# Nanobody mutations against a DUF4242 domain-containing protein

The target, a DUF4242 domain-containing protein from Pseudomonadota: MTIFSVRRRRAWVEPSQLEATAVKSERIANGQMRGRLRWIRSYILQEADGSLGSICIYEAHSAEVIAQHARLVGMPADEITPIRNTVIVQDDPIRRSRPETDAWSTRNPNRQERTEP

The starting nanobody, numbered sequentially rather than by an antibody scheme: EVQLVESGGGLVQAGESLRLSCAASGSTSNILSMGWYRQPPGKQREGVAAIESDGILSYAESVKGRFAISKANAKNTVYLQMNSLRPEDTAVYYCKVLRRLRSYWGQGTQVTVSS

Backbone model:
Amino acid sequence: MTIFSVRRRRAWVEPSQLEATAVKSERIANGQMRGRLRWIRSYILQEADGSLGSICIYEAHSAEVIAQHARLVGMPADEITPIRNTVIVQDDPIRRSRPETDAWSTRNPNRQERTEP
Amino acid sequence: EVQLVESGGGLVQAGESLRLSCAASGSTSNILSMGWYRQPPGKQREGVAAIESDGILSYAESVKGRFAISKANAKNTVYLQMNSLRPEDTAVYYCKVLRRLRSYWGQGTQVTVSS
């Protein structure tokens, strides 16, 4: 299998839509499409128009498999690009051991989540 | 923060059963799904089963009919009943919780199935 980058432009108006999509995406990837692709991670983007988009990293047999998964989930796959190589300099931010009641201050650095009410 | 405590792993013979449990504690509001991944020796971590907040169950094709996921009422605890175990089910099993677009992982429990 090959690793792919998948750009999804302006896919969600609110975080709750993205949450519903994420649950369905995982279900389909681990269920009916298991062995054909593997969802590795996603970066959620703040689009210029205020909506949410993503860059998702998948391992898959082909770009067509990724497009099929996107159709079953009901989300865009605007650009599907094979990743030739990976350079890791440092890990993504670690999930910190913050207090249980802490507002979400660290996962979305461009968003007000960490400092909002 | 969500904390996950797993238990129930061990060594069994092929054809036997095991039941894993995973209790979630801490900030458990807005849990979207709970479930299990496994990492076989020398392989990548793979999804096994999940239960979504609306009760939808999902399974990897390789475990359908043999494994059953369930959730205990009144507490955020999920179970994985593993029947008719095979040597290829040998793996470290990880509990995974999806809450507010964040994944939380247990420490893993070893399941070993001898022939």

All structures and binding effects here are model predictions, and experiments might show otherwise.

## Candidate 1: Y59R/L101K/R102E

In the binder's CDR3 loop, Leu101 rests against target Leu18 and Glu19, while Arg102 grazes target Arg95 and Arg96. In CDR2, Tyr59 brushes target Gly31.

According to the prediction, these mutations make the binder far worse at holding the target, and they are dropped. No reliable complex emerges. Putting a charged lysine beside target Leu18 may sacrifice a hydrophobic contact.

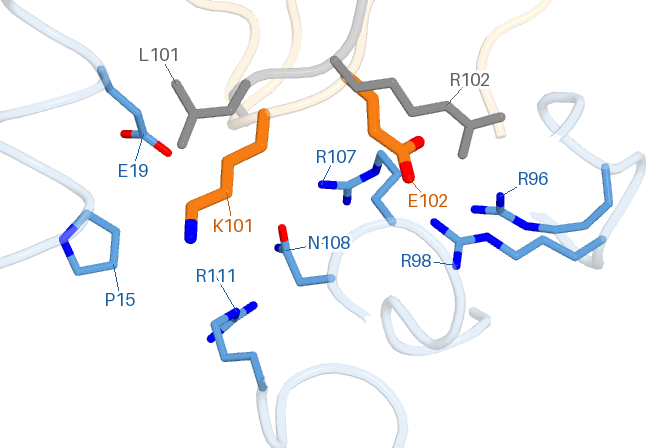
L101K and R102E overlaid on the earlier pose near target Pro15, Glu19 and Arg96, with old side chains gray, new ones orange and target residues blue. In every panel, a dashed line is a polar contact in that particular model; the text counts only contacts that most of the models share.

## Candidate 2: E52R/Y59L/R100Y

Binder Glu52 lies against target Val23 and Arg27, forming a salt bridge with the arginine. Binder Tyr59 has only slight contact with target Gly31, as does binder Arg100 with target Glu19 and Trp104.

Predicted affinity falls far below that of the starting design, which stays. The binder's placement becomes uncertain, plausibly because E52R turns attraction to target Arg27 into repulsion.

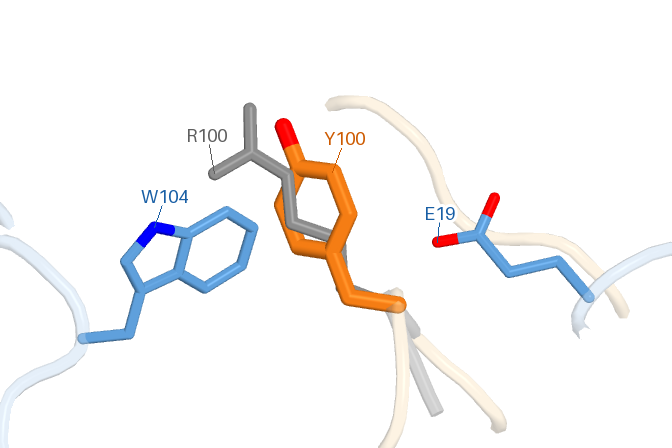
R100Y overlaid on the earlier pose, with target Glu19 and Trp104.

## Candidate 3: S33T/S58G/L101F

Binder Ser33, in CDR1, skims target Glu26. Binder Ser58 sits against target Arg27, and binder Leu101 against target Leu18 and Glu19.

For predicted binding, the set is strongly detrimental and is discarded. No dependable pose remains to explain why, though glycine removes a contacting side chain and phenylalanine may fit poorly in leucine's place.

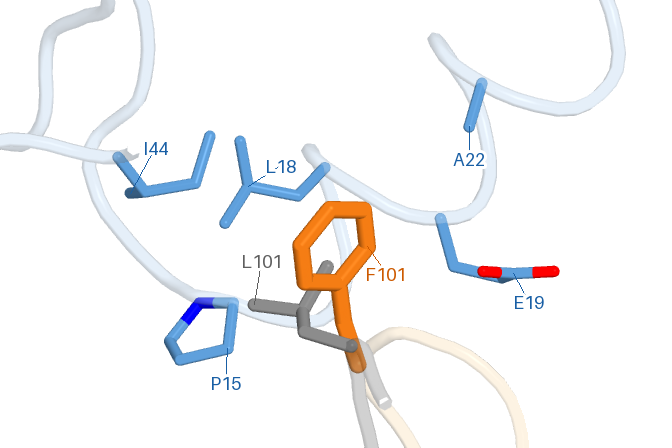
L101F with target Pro15, Leu18, Glu19, Ala22 and Ile44.

## Candidate 4: L98W/R102Q/S103W

All of these lie in CDR3. Binder Leu98 just reaches target Val23, binder Arg102 grazes target Arg95 and Arg96, and binder Ser103 has no steady partner.

The model makes this binder worse at holding the target, so it is not kept. Binder Trp98 meets target Ala22, Val23 and Trp39 and hydrogen-bonds to target Glu26, which binder Trp103 also touches. The pose shifts, bringing binder Glu1 against target Arg98 and pulling binder Ser58 off target Arg27. These contacts do not explain the decline.

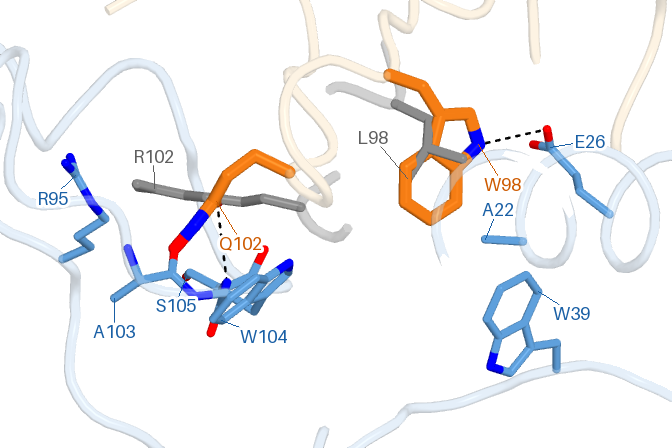
R102Q and L98W with target Ala22, Glu26, Trp39 and Arg95.

## Candidate 5: S27R/R100W/S103W

Binder Ser27 and Ser103 make no lasting target contact, and binder Arg100 lightly touches target Glu19 and Trp104.

Computed affinity drops steeply, and the starting design remains. No trustworthy binding arrangement is found. The bulky tryptophans may be hard to accommodate in CDR3.

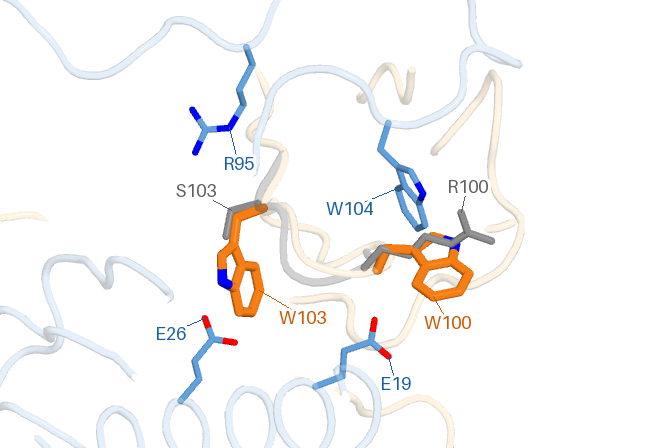
R100W and S103W overlaid on the earlier pose, with target Glu19, Glu26, Arg95 and Trp104.

## Candidate 6: N30S/L98F/R100S

Binder Asn30 has no steady partner. Binder Leu98 only brushes target Val23, and binder Arg100 does the same with target Glu19 and Trp104.

For predicted binding, this set is beneficial, and it becomes the best design so far. Binder Phe98 covers Glu19, Ala22 and Val23 on the target's helix. In a shifted pose, binder Ser100 and Leu101 make backbone hydrogen bonds to target Glu19, and Leu101 also reaches target Pro15.

Binder Arg38 moves away from the like-charged target Arg34, although binder Glu46 and Ser58 lose some packing. The ring and the smaller residue at 100 probably seat CDR3 more closely, but their contributions cannot be separated.

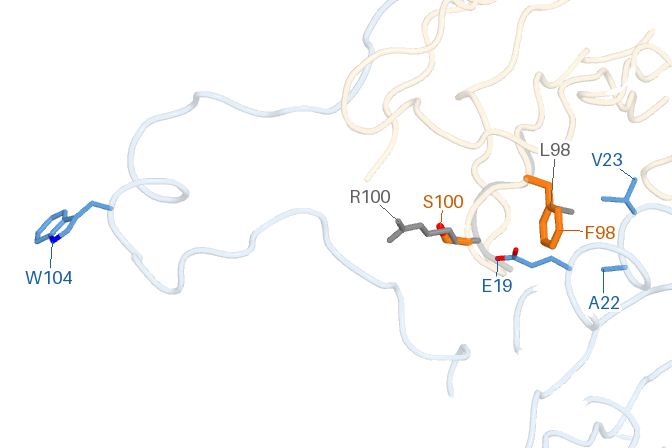
L98F and R100S with target Glu19, Ala22, Val23 and Trp104.

## Candidate 7: S27F/R99S/R102E

Binder Ser27 and Arg99 lack steady contacts. Binder Arg102 now presses against target Arg95, bringing like charges together.

According to the prediction, these mutations make the binder better at holding the target, and all are carried forward. Binder Glu102 forms a salt bridge with target Arg95, while Phe27 and Ser99 find no stable partner. The pose adjusts, and binder Leu32 leaves target Val23. Relief of repulsion is a likely contributor, although R102E was no rescue in candidate 1's different combination.

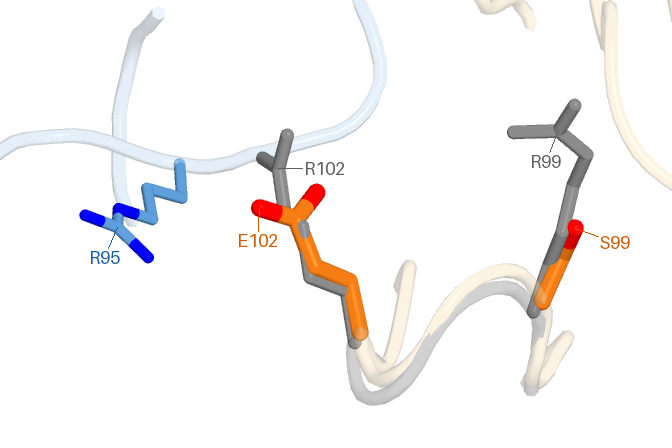
R102E and R99S with target Arg95, the old binder overlaid on the new pose.

## Candidate 8: E52L/K96N/L101I

Binder Glu52 and Lys96 form salt bridges with target Arg27 and Glu26, respectively. Binder Leu101 contacts target Pro15, Leu18 and Glu19.

Modelled affinity is greatly decreased relative to the best design so far, and the set is dropped. The complex is no longer predicted with confidence, most likely because neutral side chains cannot maintain those salt bridges.

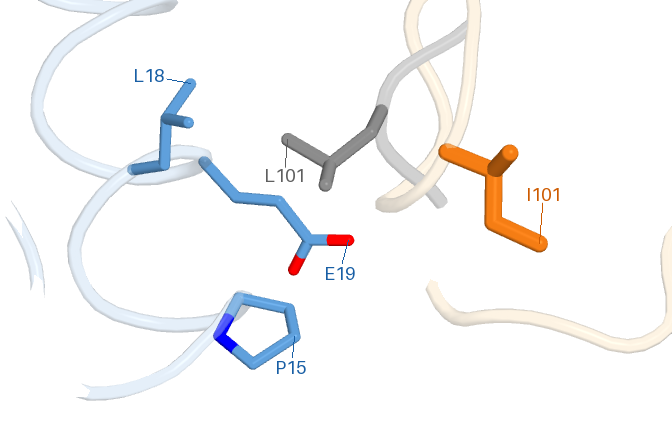
L101I overlaid on the earlier pose, with target Pro15, Leu18 and Glu19.

## Candidate 9: S33K/L57I/F98L

Binder Ser33 skims target Glu26, binder Leu57 has no regular contact, and binder Phe98 covers target Glu19, Ala22 and Val23.

The predicted effect on binding is strongly detrimental, so candidate 7 stays. Binder Lys33 gains a salt bridge with target Glu26, but binder Leu98 hardly reaches target Val23. As the pose moves, binder Glu52 loses packing against target Arg27, and binder Leu101 loses its backbone bond to target Glu19. The added charge pair apparently cannot compensate for the looser fit.

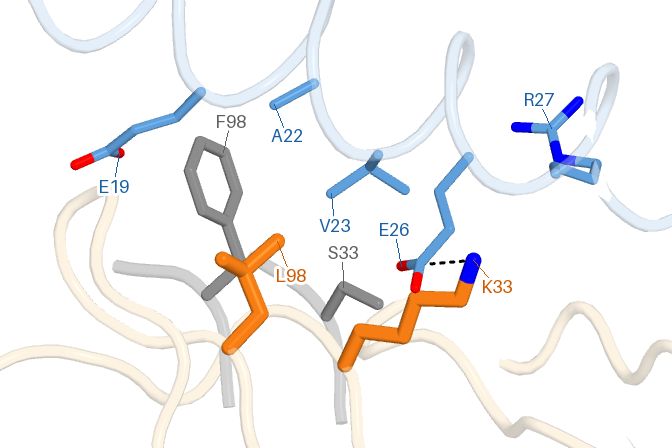
F98L and S33K with target Glu19, Ala22, Val23, Glu26 and Arg27.

## Candidate 10: S33Y/I56V/L101I

Binder Ser33 grazes target Glu26, and binder Ile56 leans on target Arg27. Binder Leu101 contacts target Pro15, Leu18 and Glu19.

The model leaves this binder about as good at holding the target as candidate 7, which is retained. The pose shifts, and binder Tyr33 lies against target Glu26 and hydrogen-bonds to it. The shorter Val56 nearly loses target Arg27, while Ile101 preserves leucine's contacts. Gain and loss may cancel.

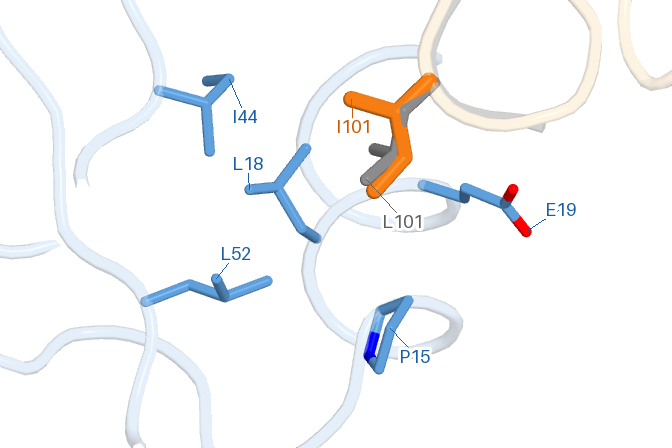
L101I with target Pro15, Leu18, Glu19, Ile44 and Leu52.

## Candidate 11: E52V/S58W/K96Y

Binder Glu52 pairs with target Arg27, which binder Ser58 now only brushes. Binder Lys96 pairs with target Glu26.

Predicted affinity decreases sharply, and the mutations are discarded. There is no credible pose. As in candidate 8, removing the charges that match target Glu26 and Arg27 is the probable cause.

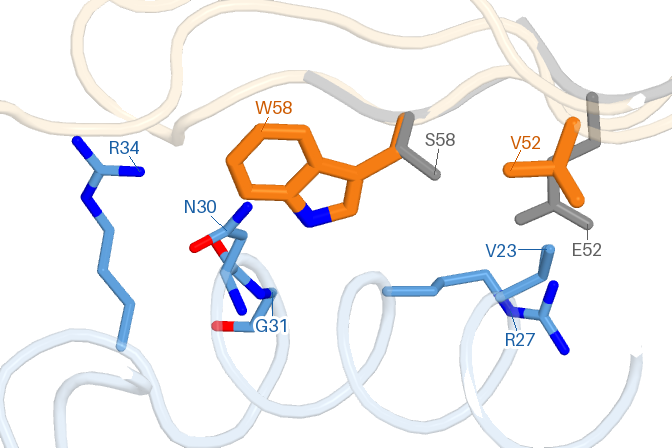
E52V and S58W overlaid on the earlier pose, with target Val23, Arg27, Asn30 and Arg34.

## Candidate 12: E52S/F98Y/E102R

Binder Glu52 and Glu102 make salt bridges with target Arg27 and Arg95, respectively. Binder Phe98 lies across target Glu19, Ala22 and Val23.

For modelled binding, the combination is highly detrimental and is not kept. The binder has no well-defined placement. Serine cannot supply a negative charge and Arg102 could restore repulsion, so the tyrosine cannot be judged separately.

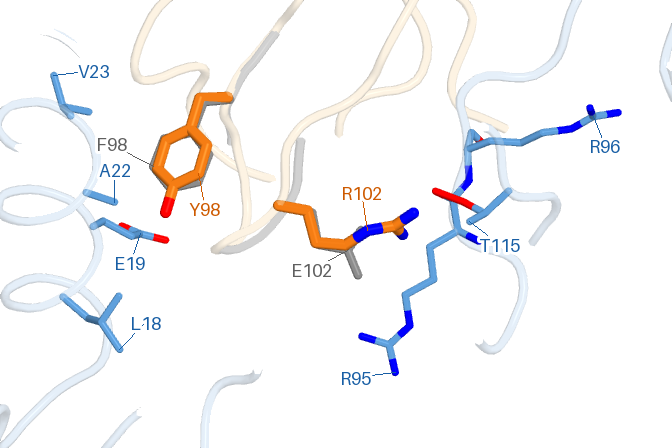
F98Y and E102R overlaid on the earlier pose, with target Glu19, Ala22, Val23 and Arg95.

## Candidate 13: L32M/S100N/L101I

Binder Leu32 touches target Glu19, to which binder Ser100 and Leu101 make backbone hydrogen bonds. Leu101 also rests on target Pro15 and Leu18.

According to the prediction, these mutations improve the binder's hold on the target, giving a new best design so far. The pose shifts, yet binder Met32, Asn100 and Ile101 keep their predecessors' partners. A subtly better fit is possible, but the contacts do not account for the gain.

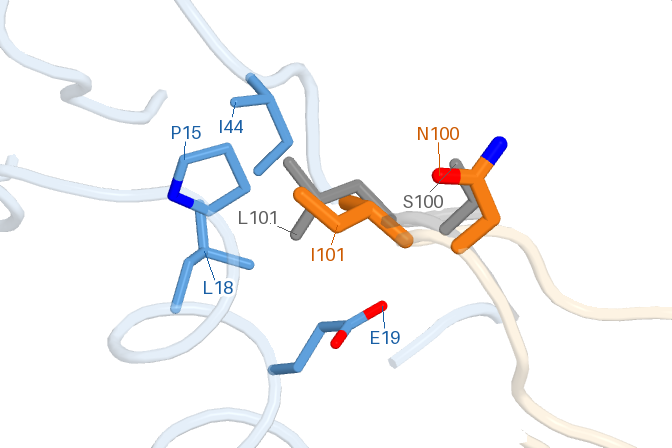
L101I and S100N with target Pro15, Leu18, Glu19 and Ile44.

## Candidate 14: F98K/N100L/Y104L

Binder Phe98 covers target Glu19, Ala22 and Val23. Binder Asn100 makes a backbone bond to target Glu19, and binder Tyr104 lies against target Arg96.

Computed affinity falls far below that of candidate 13, which stays. No reliable complex is obtained. Lysine is probably a poor replacement for a ring on the nonpolar surface of target Ala22 and Val23.

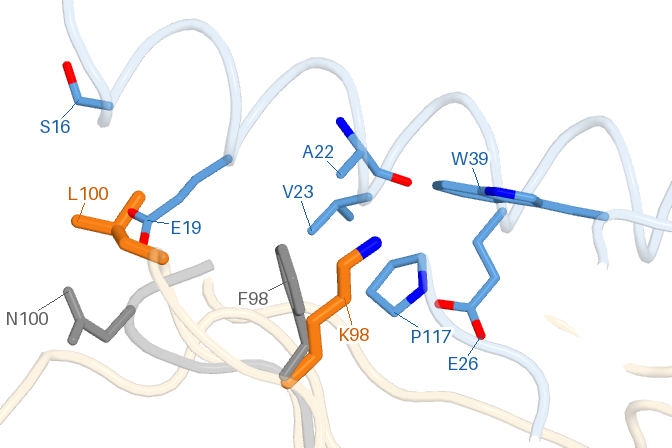
F98K and N100L overlaid on the earlier pose, with target Glu19, Ala22, Val23 and Glu26.

## Candidate 15: S99G/I101W/S103T

Binder Ser99 and Ser103 lightly touch target Glu19 and Thr115, respectively. Binder Ile101 sits against target Pro15, Leu18 and Glu19.

For predicted binding, the set is strongly detrimental and is dropped. In a shifted pose, binder Trp101 keeps isoleucine's contacts and adds target Ile44 and Leu52. Binder Lys96 gains packing against target Glu26, while binder Thr103 has no steady partner. The contacts leave the loss unexplained, though the large ring might strain the loop or glycine loosen it.

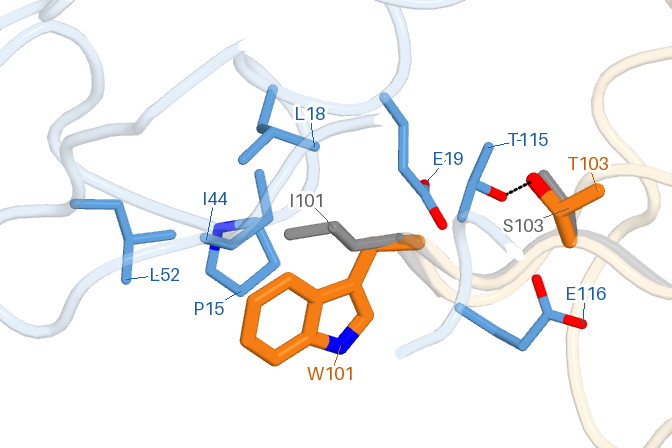
I101W and S103T with target Pro15, Leu18, Ile44, Leu52 and Thr115.

## Candidate 16: S33W/N100H/I101R

Binder Ser33 skims target Val23 and Glu26. Binder Asn100 and Ile101 bond through the backbone to target Glu19, and Ile101 also meets target Pro15 and Leu18.

The model makes this binder much worse at holding the target, and it is set aside. Its position on the target is unresolved. Arginine at 101, like lysine earlier, may be ill-suited to the hydrophobic patch.

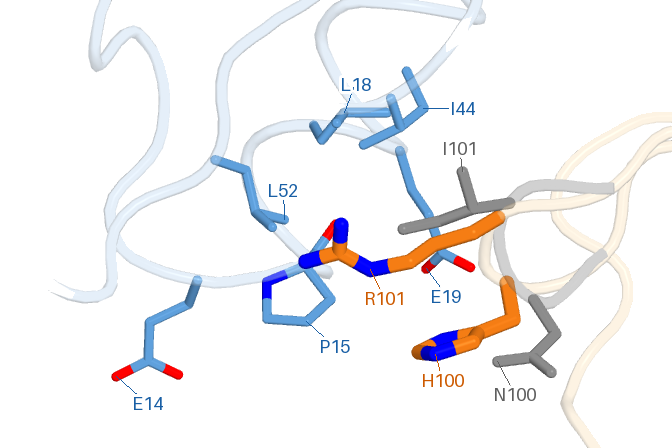
I101R and N100H overlaid on the earlier pose, with target Pro15, Leu18, Glu19 and Ile44.

## Candidate 17: F98Y/N100F/Y104I

Binder Phe98 and Asn100 both engage target Glu19, with Phe98 extending over target Ala22 and Val23. Binder Tyr104 contacts target Arg96.

Expected affinity is greatly reduced, so candidate 13 remains. No convincing pose forms. An extra hydroxyl at 98, a bulky ring at 100 or the lost ring at 104 could each contribute.

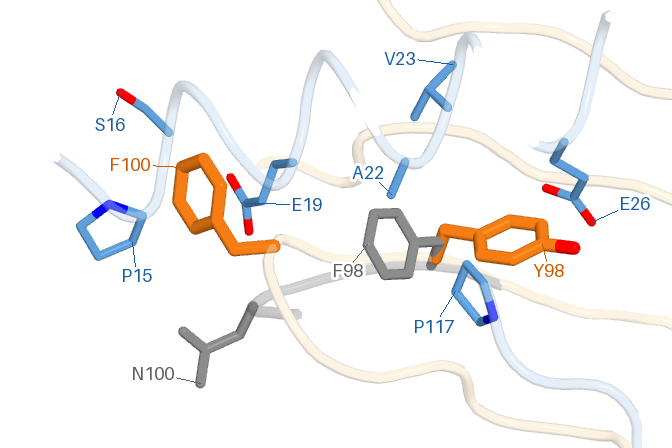
F98Y and N100F overlaid on the earlier pose, with target Pro15, Glu19, Ala22 and Val23.

## Candidate 18: K96L/F98N/I101V

Binder Lys96 pairs with target Glu26. Further along the same target helix, binder Phe98 covers Glu19, Ala22 and Val23, and binder Ile101 meets Pro15, Leu18 and Glu19.

For computed binding, these mutations are very detrimental and are discarded. The model cannot place the binder with confidence, probably because it loses both a salt bridge and hydrophobic surface.

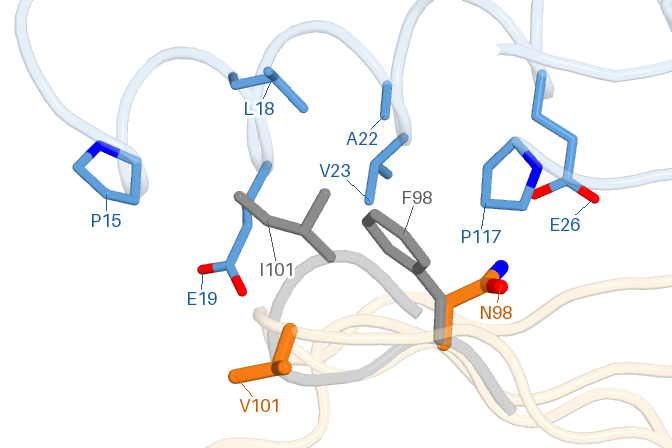
I101V and F98N overlaid on the earlier pose, with target Pro15, Leu18, Glu19, Ala22 and Val23.

## Candidate 19: E52I/N100S/E102D

Binder Glu52 contacts target Val23 and pairs with target Arg27. Binder Asn100 makes its backbone bond to target Glu19, while binder Glu102 by now only grazes target Arg96.

According to the prediction, the set makes the binder far worse at holding the target, and it is dropped. No dependable complex results. Serine at 100 was accommodated earlier and position 102 has little contact, so losing Glu52 is the likeliest cause.

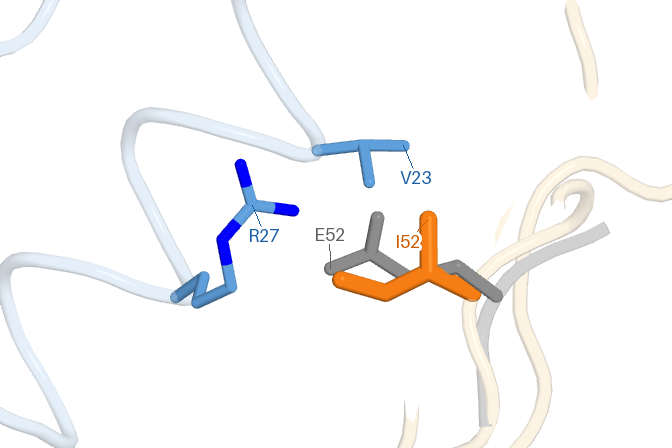
E52I overlaid on the earlier pose, with target Val23 and Arg27.

## The final design

Candidate 13 is the overall best, with a confident modelled interface and far better predicted binding than the start. It carries S27F/N30S/L32M/L98F/R99S/R100N/L101I/R102E.

Its sequence: EVQLVESGGGLVQAGESLRLSCAASGFTSSIMSMGWYRQPPGKQREGVAAIESDGILSYAESVKGRFAISKANAKNTVYLQMNSLRPEDTAVYYCKVFSNIESYWGQGTQVTVSS

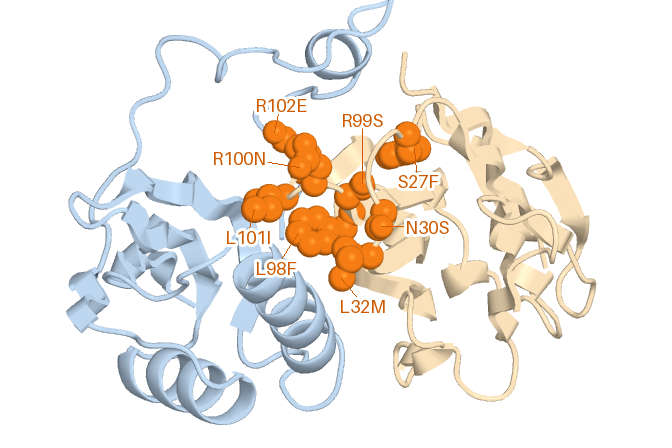
The final complex, with the target pale blue, the binder pale orange and side chains that differ from the start as orange spheres.

## What this target wants from a binder

The predictions favor complementary charges along the target's helical face: binder Lys96 against target Glu26, and binder Glu52 against target Arg27, with binder Ile56 alongside. Every candidate replacing Lys96 or Glu52 fares far worse, although always with other mutations present.

The framework also contributes, through residues never varied here. Binder Tyr37 hydrogen-bonds to target Glu26 and Asn30, binder Glu46 and Gly47 engage target Arg34, and binder Gln44 touches target Arg38.

In CDR3, the predictions favor phenylalanine at 98 over target Ala22 and Val23, and isoleucine or leucine at 101 against target Pro15 and Leu18. Small, polar serine or asparagine suits position 100, where the backbone bonds to target Glu19. Binder Met32 also touches that glutamate, and binder Tyr104 rests against target Arg96. Glutamate at 102 appears preferable to arginine near the target's basic loop, though its salt bridge does not persist in the final model.

The predictions argue against removing the central charge pairs, replacing Phe98, putting rings at 100, or putting positive charges or aromatic rings at 101. Because mutations come in groups, these are trends rather than isolated effects. Extra contacts alone are a poor guide, since the tryptophans at 98 and 101 touch more of the target in designs predicted to bind less well.